Client: The target is a UBP-type domain-containing protein: MRSRAGRATRRAQDTGAPPTCEHLATLNADPSPNTPSSCEGCAELGEVTWAHLRMCMTCGHVGCCDSSPHQHATEHFRRSGHPVMRSAEPGESWRWCYIDLRVG

The starting nanobody is: QLQLVESGGGLVQPGGSLRLSCEASGFGGSFSSDYWYRQAPGKQRELVAFITRGGNAYYADSVKGRFTISRDNAKNTVYLQMNSLRPEDTAIYYCAKVIDTRYGIYAYWGKGTPVTVSS

In silico complex, binder last:
């Protein structure tokens, strides 16, 4: 069990989270990123500044993280409903479920 | 440390309205998405609504047209306006905030505010 795998560690006050996350447990896709090192939404706006990149594990959409001005990864979740993304930063392999707000 | 406190819940008759608030303290930035969930007795917690920093909102089909999420950044407060309430909306409502940084992604949950819709 990867209780401290990845960067999204539980805070002490997180008492309402589900005990398991089926979206992470049943994920079997590993798509190629649609863009190797850029945010798709930012590119459509002509912008090149973001904090970190995230990739949708359903379709390979690459969007900027919530610390970025536009939050394109979360916007992708809002539009698509695709539940799981992973970090698209070098050397990172952690994943995130938007439905359950859990790292896996 | 970020703390979230929900308020505004209570007992209301069918057809009534409530406005829930979720006030954040100890949070130095505004770089998060804000979420509302609910959990009825015996059911799994479900996503009700969320709003991005740019103001784009998502609503579960069961609440579209009746609930509105909004945010006041100056007060670090997220609201859920609930109109045309039904007994099926009875639940404990939780706010959540996600902070997705270079160094990690963190989810913070409030303790919940109960909403009961009954005559």
């Amino acid at each position: 069990m990867r209780s401290r795998a990845g960067r999204a560690t539980r805070r002490a006050q997180d008492t309402g989270a589900p005990p398991t996350c089926e979206h992470l447990a049943t994920l079997n896709a590993d798509p190629s990123p649609n863009t190797p090192s850029s945010c798709e939404g930012c590119a459509e706006l002509g912008e090149v500044t973001w904090a970190h990149l995230r990739m949708c594990m359903t379709c390979g959409h690459v969007g900027c993280c919530d610390s970025s001005p536009h939050q394109h990864a979360t916007e992708h979740f809002r539009r698509s409903g695709h539940p799981v993304m992973r970090s698209a930063e070098p050397g990172e392999s952690w994943r995130w479920c938007y439905i359950d707000l859990r790292v896996g | 440390q970020l703390q979230l406190v929900e308020s505004g819940g209570g007992l209301v008759q069918p057809g009534g309205s409530l406005r829930l608030s979720c006030e954040a303290s100890g949070f130095g930035g505004s770089f998060s998405s804000d979420y509302w969930y609910r959990q009825a007795p015996g059911k799994q917690r479900e996503l009700v609504a969320f709003i991005t920093r740019g103001g784009n909102a998502y609503y579960a089909d069961s609440v579209k047209g009746r609930f509105t999420i909004s945010r006041d950044n100056a007060k670090n407060t997220v609201y859920l306006q609930m109109n045309s309430l039904r007994p099926e909306d009875t639940a404990i409502y939780y706010c959540a905030k996600v902070i997705d940084t270079r160094y990690g992604i963190y989810a913070y949950w409030g303790k919940g505010t109960p909403v009961t819709v009954s005559s």

Consultant: All the structures and binding outcomes we discuss are predictions, not measurements.

Client: What does Ser33Lys do in the binder's CDR1?

Consultant: Predicted binding is weaker. Serine hydrogen-bonds to target Asp66, whereas the lysine candidate cannot be placed reliably. Lysine may be too long here, despite its complementary charge.

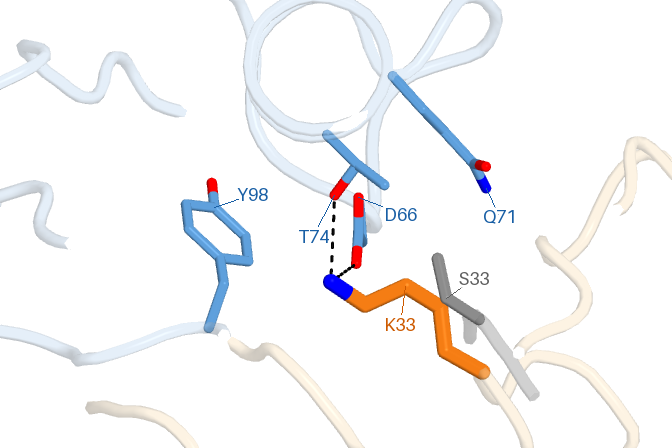
Ser33Lys beside target Asp66, Gln71 and Thr74, with the old side chain gray, the new one orange and target residues blue. Dashes in these pictures mark polar contacts in a single prediction; the description keeps to bonds found in a majority of the models.

Client: And Arg102Tyr, in CDR3?

Consultant: The ranking hardly moves. Either side chain rests against target His52, so that contact apparently needs no positive charge. Arginine stays.

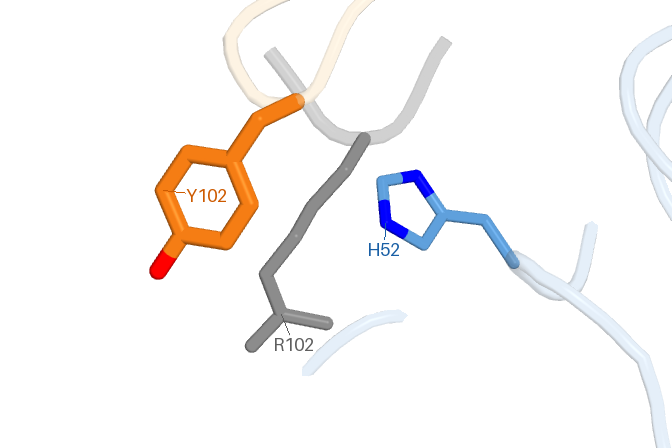
Arg102Tyr beside target His52.

Client: What about Thr101Tyr next door?

Consultant: Predicted affinity falls sharply. Threonine's backbone hydrogen-bonds to target Arg54, and with tyrosine no dependable binding arrangement emerges. The bulky ring may disturb this stretch of the loop.

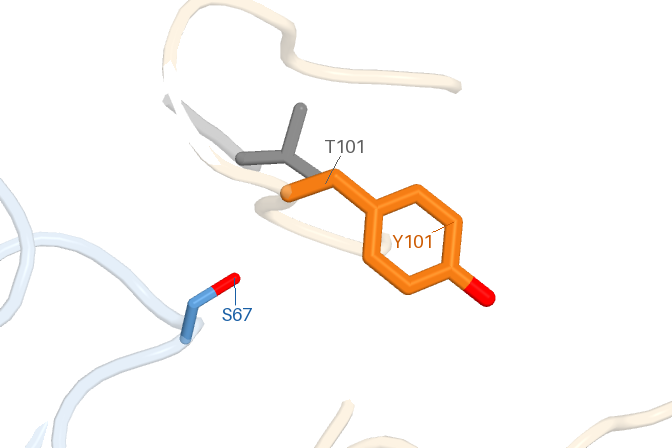
Thr101Tyr laid onto the earlier design's pose, near target Ser67.

Client: How does Asp100Glu fare?

Consultant: It ranks higher and becomes the template, the design that further substitutions build on. Glutamate keeps the salt bridge to target Arg54 and the packing against Cys65 and Asp66. It adds a hydrogen bond to the Asp66 backbone, though it also approaches that residue's negative charge, and binder Arg102 leaves target His52. The extra reach seems to outweigh those costs.

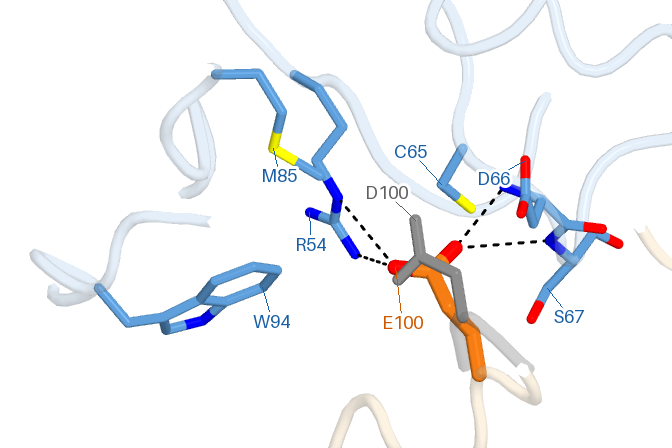
Asp100Glu among target Arg54, Cys65, Asp66 and Ser67.

Client: What happens with Phe31Asp in CDR1?

Consultant: Predicted affinity falls. Phenylalanine has no steady target contact, and aspartate only grazes target Asp66. Binder Ser33 regains a hydrogen bond to Asp66, but binder Asn56 loses its packing against target Arg78. Charge repulsion or a changed loop shape could be responsible.

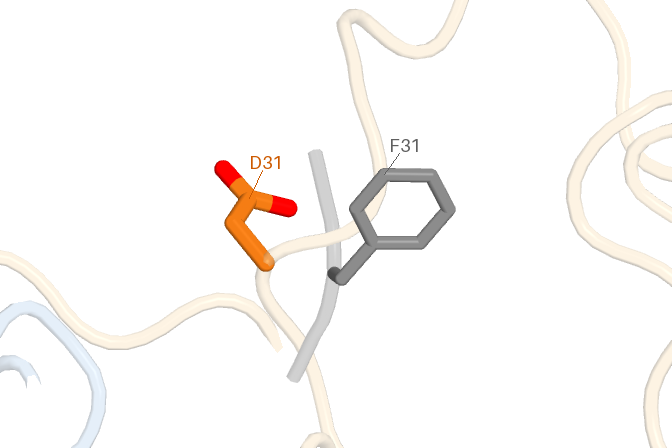
Phe31Asp, with no target residue near enough to draw.

Client: And Thr52Arg in CDR2?

Consultant: This candidate ranks lower. Threonine hydrogen-bonds to target Glu75; arginine forms a salt bridge there and also reaches Gln71 and Thr74. However, binder Asn56 loses its bond to Glu75 and its packing against Arg78, and binder Ser33 loses its bond to Gln71. The larger residue appears to gain contacts at its neighbors' expense.

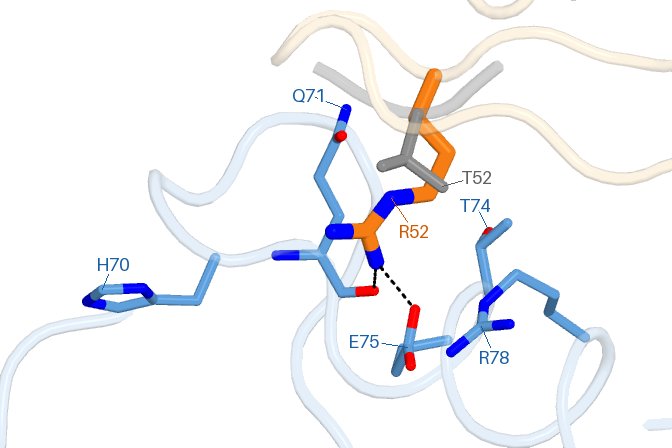
Thr52Arg near target Gln71, Thr74, Glu75 and Arg78.

Client: What does Gly104Asp do in CDR3?

Consultant: Predicted binding is about the same, so glycine stays. Aspartate lies against target Arg7, where glycine has no stable contact, but that brings no evident benefit.

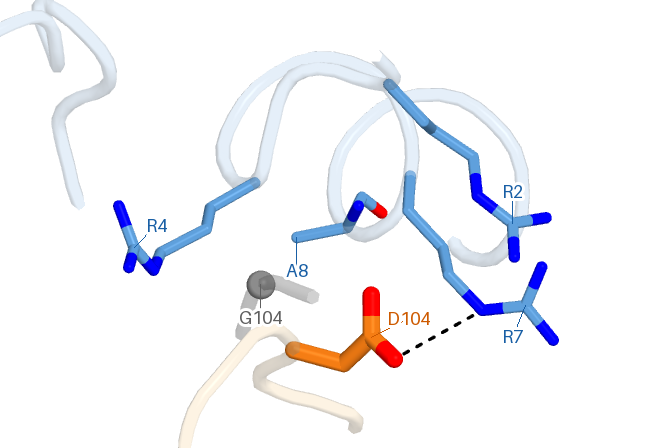
Gly104Asp near target Arg2, Arg4, Arg7 and Ala8.

Client: And Ile105Leu?

Consultant: It ranks level with the template and is not kept. Both hydrophobic isomers sit against target Trp94 and Trp96. Elsewhere, hydrogen bonds to target Gln71 and Ser67 disappear, but so does binder Glu100's like-charge approach to Asp66, which may compensate.

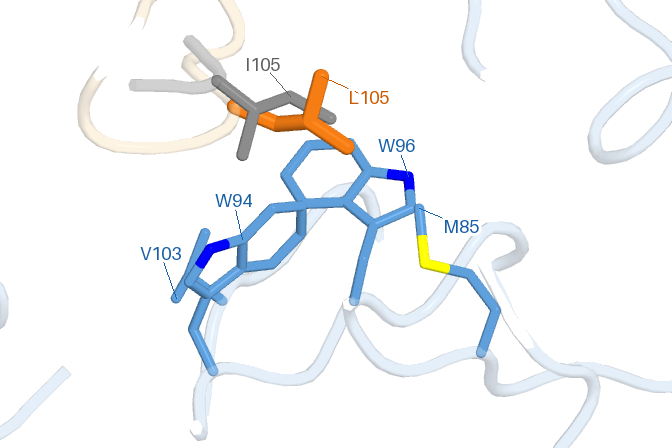
Ile105Leu beside target Trp94 and Trp96.

Client: How about Ser32Thr in CDR1?

Consultant: Predicted affinity holds steady, and serine stays. Serine only brushes target Asp66 and Gln71, while threonine hydrogen-bonds to Asp66 and, through its backbone, to Gln71. The contacts don't explain the lack of gain.

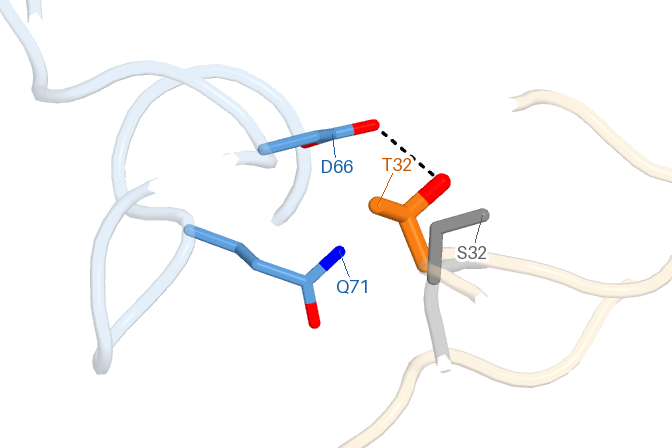
Ser32Thr beside target Asp66 and Gln71.

Client: What comes of Phe50Tyr in CDR2?

Consultant: It ranks worse. Phenylalanine lies against Phe77 and Arg78 on a target helix. Tyrosine meets Thr74 instead, and the binder shifts, losing hydrogen bonds to target Gln71 and Glu75 while its framework picks up Gly16 and Pro18. The added hydroxyl probably fits the original site poorly.

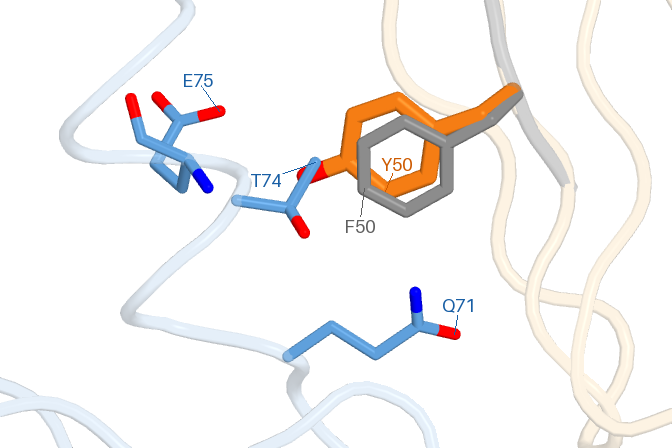
Phe50Tyr near target Gln71, Thr74 and Glu75, with the old binder laid onto the new pose.

Client: And Tyr106Phe in CDR3?

Consultant: There is no real change in rank, and tyrosine stays. The ring's contact moves from target Gly6 to Ala5, and the hydroxyl seems dispensable.

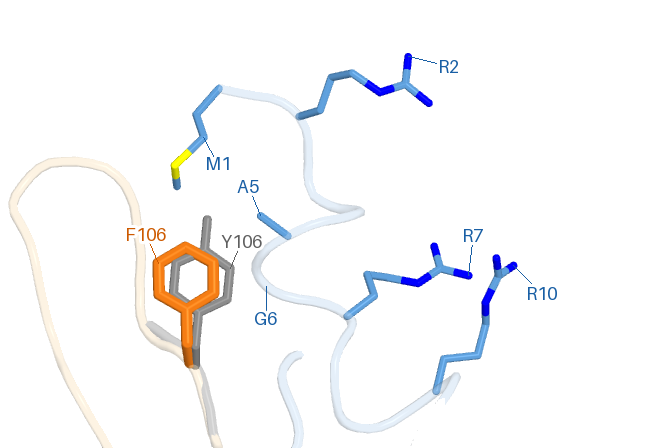
Tyr106Phe near target Ala5, Gly6 and Arg7.

Client: What about Ser33Thr in CDR1 together with Gly54Arg in CDR2?

Consultant: Predicted binding is stronger, and this becomes the template. Binder Ser33 hydrogen-bonds to target Gln71, while threonine, still small and polar, bonds to both Gln71 and Asp66. Glycine scarcely reaches Gln71, but the binder's new Arg54 bonds to the backbone of target Pro69 and rests against His70. Binder Arg53 also gains packing against Pro69. Both substitutions engage the same target loop, and neither can be credited alone.

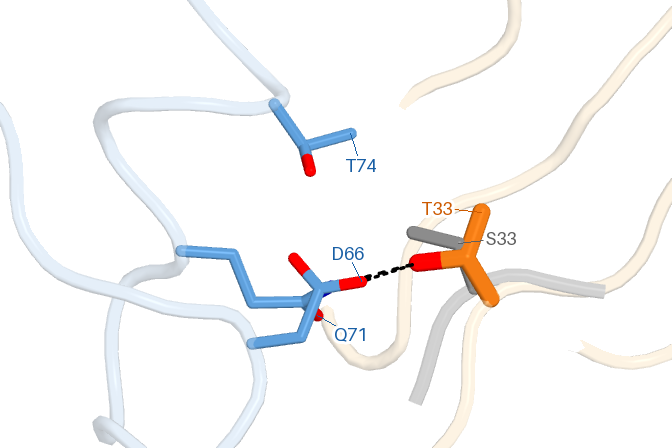
Ser33Thr beside target Asp66, Gln71 and Thr74.

Client: And Glu100Tyr with Thr101Gln in CDR3?

Consultant: That candidate ranks far lower. Tyrosine retains only packing against target Asp66, giving up glutamate's hydrogen bonds and its salt bridge to target Arg54. Glutamine loses threonine's faint contact with target Ser67, and the binder moves. The missing salt bridge is a likely cause, though the two effects cannot be separated.

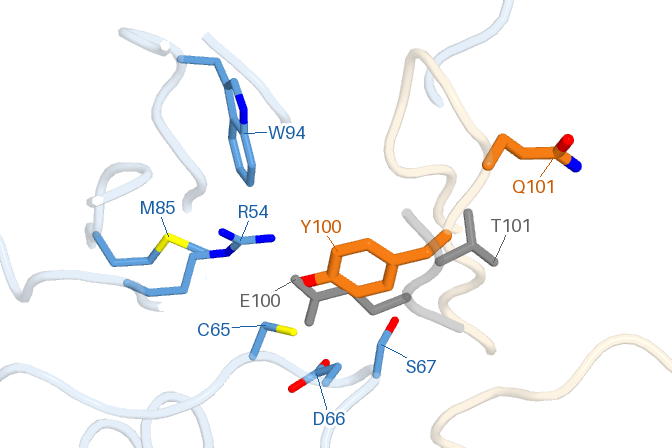
Glu100Tyr and Thr101Gln near target Arg54, Asp66 and Ser67.

Client: What does Arg53Asn do in CDR2?

Consultant: Predicted affinity falls. Arginine hydrogen-bonds to the target backbone at Asp66, Ser68 and Pro69; of these, asparagine keeps only Pro69. Binder Thr52 and Arg54 lose hydrogen bonds too, despite new CDR1 packing. Arginine's length and multiple donors seem suited to spanning this loop's carbonyls.

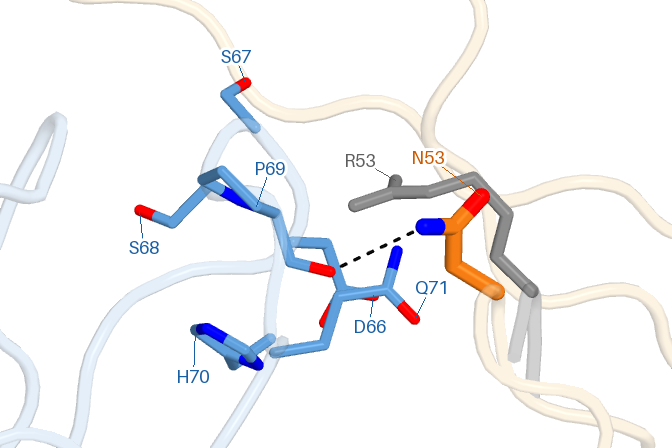
Arg53Asn along the target residues from Asp66 to Gln71.

Client: How about Tyr58Phe in CDR2 with Thr101Ile in CDR3?

Consultant: The pair ranks about the same and is not adopted. Either ring at 58 contacts target Arg78. Threonine just skims target Ser67, while isoleucine's backbone bonds to target Arg54. Isoleucine branches like threonine, which may explain why it appears tolerated where tyrosine is not.

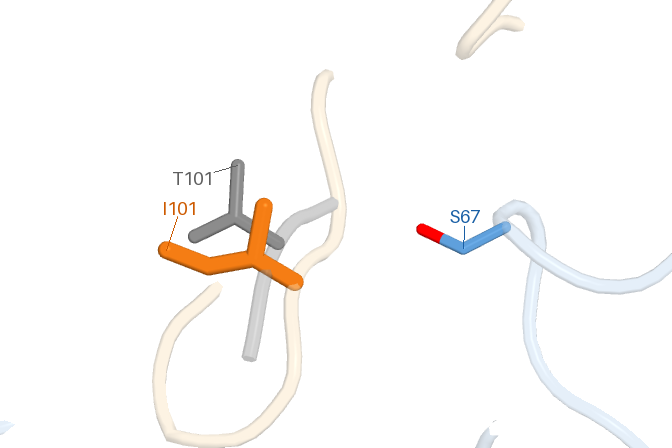
Thr101Ile beside target Ser67.

Client: And Ile105Pro in CDR3?

Consultant: Predicted affinity rises, making this the template. Proline sits against target Trp94 and Trp96 as isoleucine does, but the binder shifts. Its Tyr37 gains packing against target Ile99 and its Glu100 against Ser67, while its Arg53 loses packing against Pro69. Since leucine meets the same tryptophans without benefit, proline may help by constraining the loop.

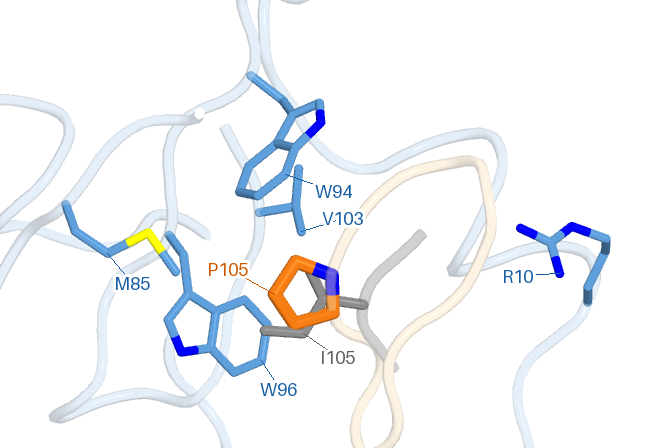
Ile105Pro near target Met85, Trp94, Trp96 and Val103.

Client: What happens with Phe50Val in CDR2?

Consultant: Predicted binding is much weaker. Valine loses the ring's contact with target Phe77 and hardly reaches Arg78. The binder repositions, gaining framework contacts but losing hydrogen bonds to target Ile99, Gln71 and Glu75. Taken with tyrosine, this suggests the site needs both bulk and a nonpolar tip.

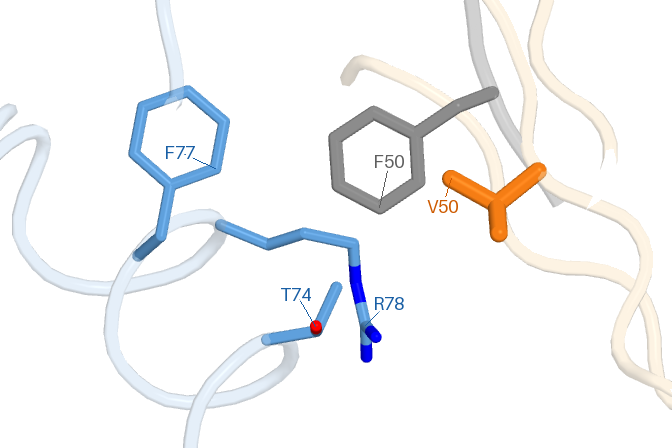
Phe50Val near target Thr74, Phe77 and Arg78.

Client: And Tyr35Glu in CDR1?

Consultant: It ranks worse. Both residues contact target Leu101, but a carboxylate is probably a poorer partner for leucine than an aromatic ring. Binder Thr33 also loses its bonds to target Asp66 and Gln71, and binder Glu100 its bond to the Asp66 backbone.

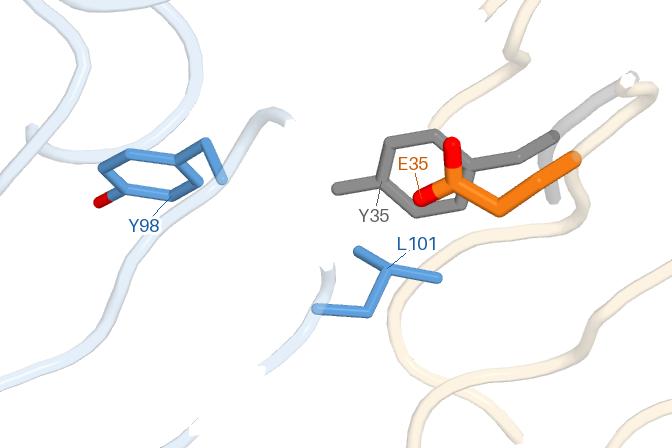
Tyr35Glu beside target Tyr98 and Leu101.

Client: Which design comes out best overall?

Consultant: The one carrying Ser33Thr, Gly54Arg, Asp100Glu and Ile105Pro. It ranks far higher than the start, and its interface is predicted with confidence. Its sequence is: QLQLVESGGGLVQPGGSLRLSCEASGFGGSFSTDYWYRQAPGKQRELVAFITRRGNAYYADSVKGRFTISRDNAKNTVYLQMNSLRPEDTAIYYCAKVIETRYGPYAYWGKGTPVTVSS

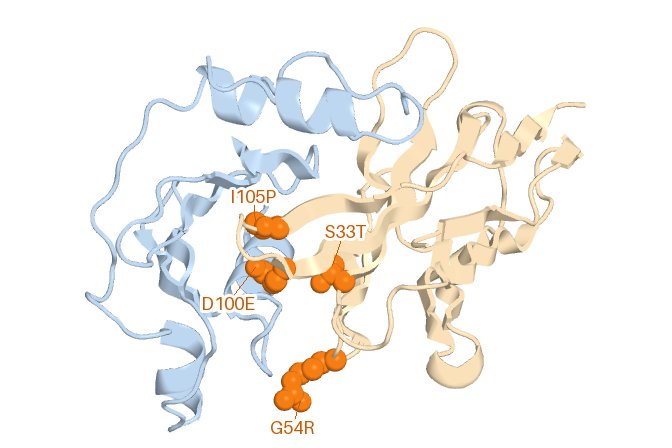
The final complex, with the target pale blue, the binder pale orange and the side chains that differ from the start as orange spheres.

Client: So what does this target want from a binder?

Consultant: The predictions favor a polar grip on the target loop from Cys65 to Gln71. That means glutamate at binder position 100, which also pairs with target Arg54, and arginine at 53 to bond with the loop's backbone. Threonine at 33 and arginine at 54 are favored as a pair.

Along the target helix, they favor binder Phe50 against Phe77 and Arg78, flanked by binder Leu47 and Tyr58, with the compact, polar Thr52 and Asn56 bonding to target Glu75. On the strands, binder Pro105 suits Trp94 and Trp96, while binder Tyr35, Tyr37, Val98, Ala107 and Trp109 surround target Leu101 with aromatic and nonpolar groups.

They disfavor long, positive side chains at binder positions 33 and 52, acids at 31 and 35, tyrosine at 101, shortening Arg53, shrinking Phe50 or giving it a hydroxyl, and probably removing the acid at 100. Extra contacts alone do not ensure higher predicted affinity, especially when they displace neighboring hydrogen bonds.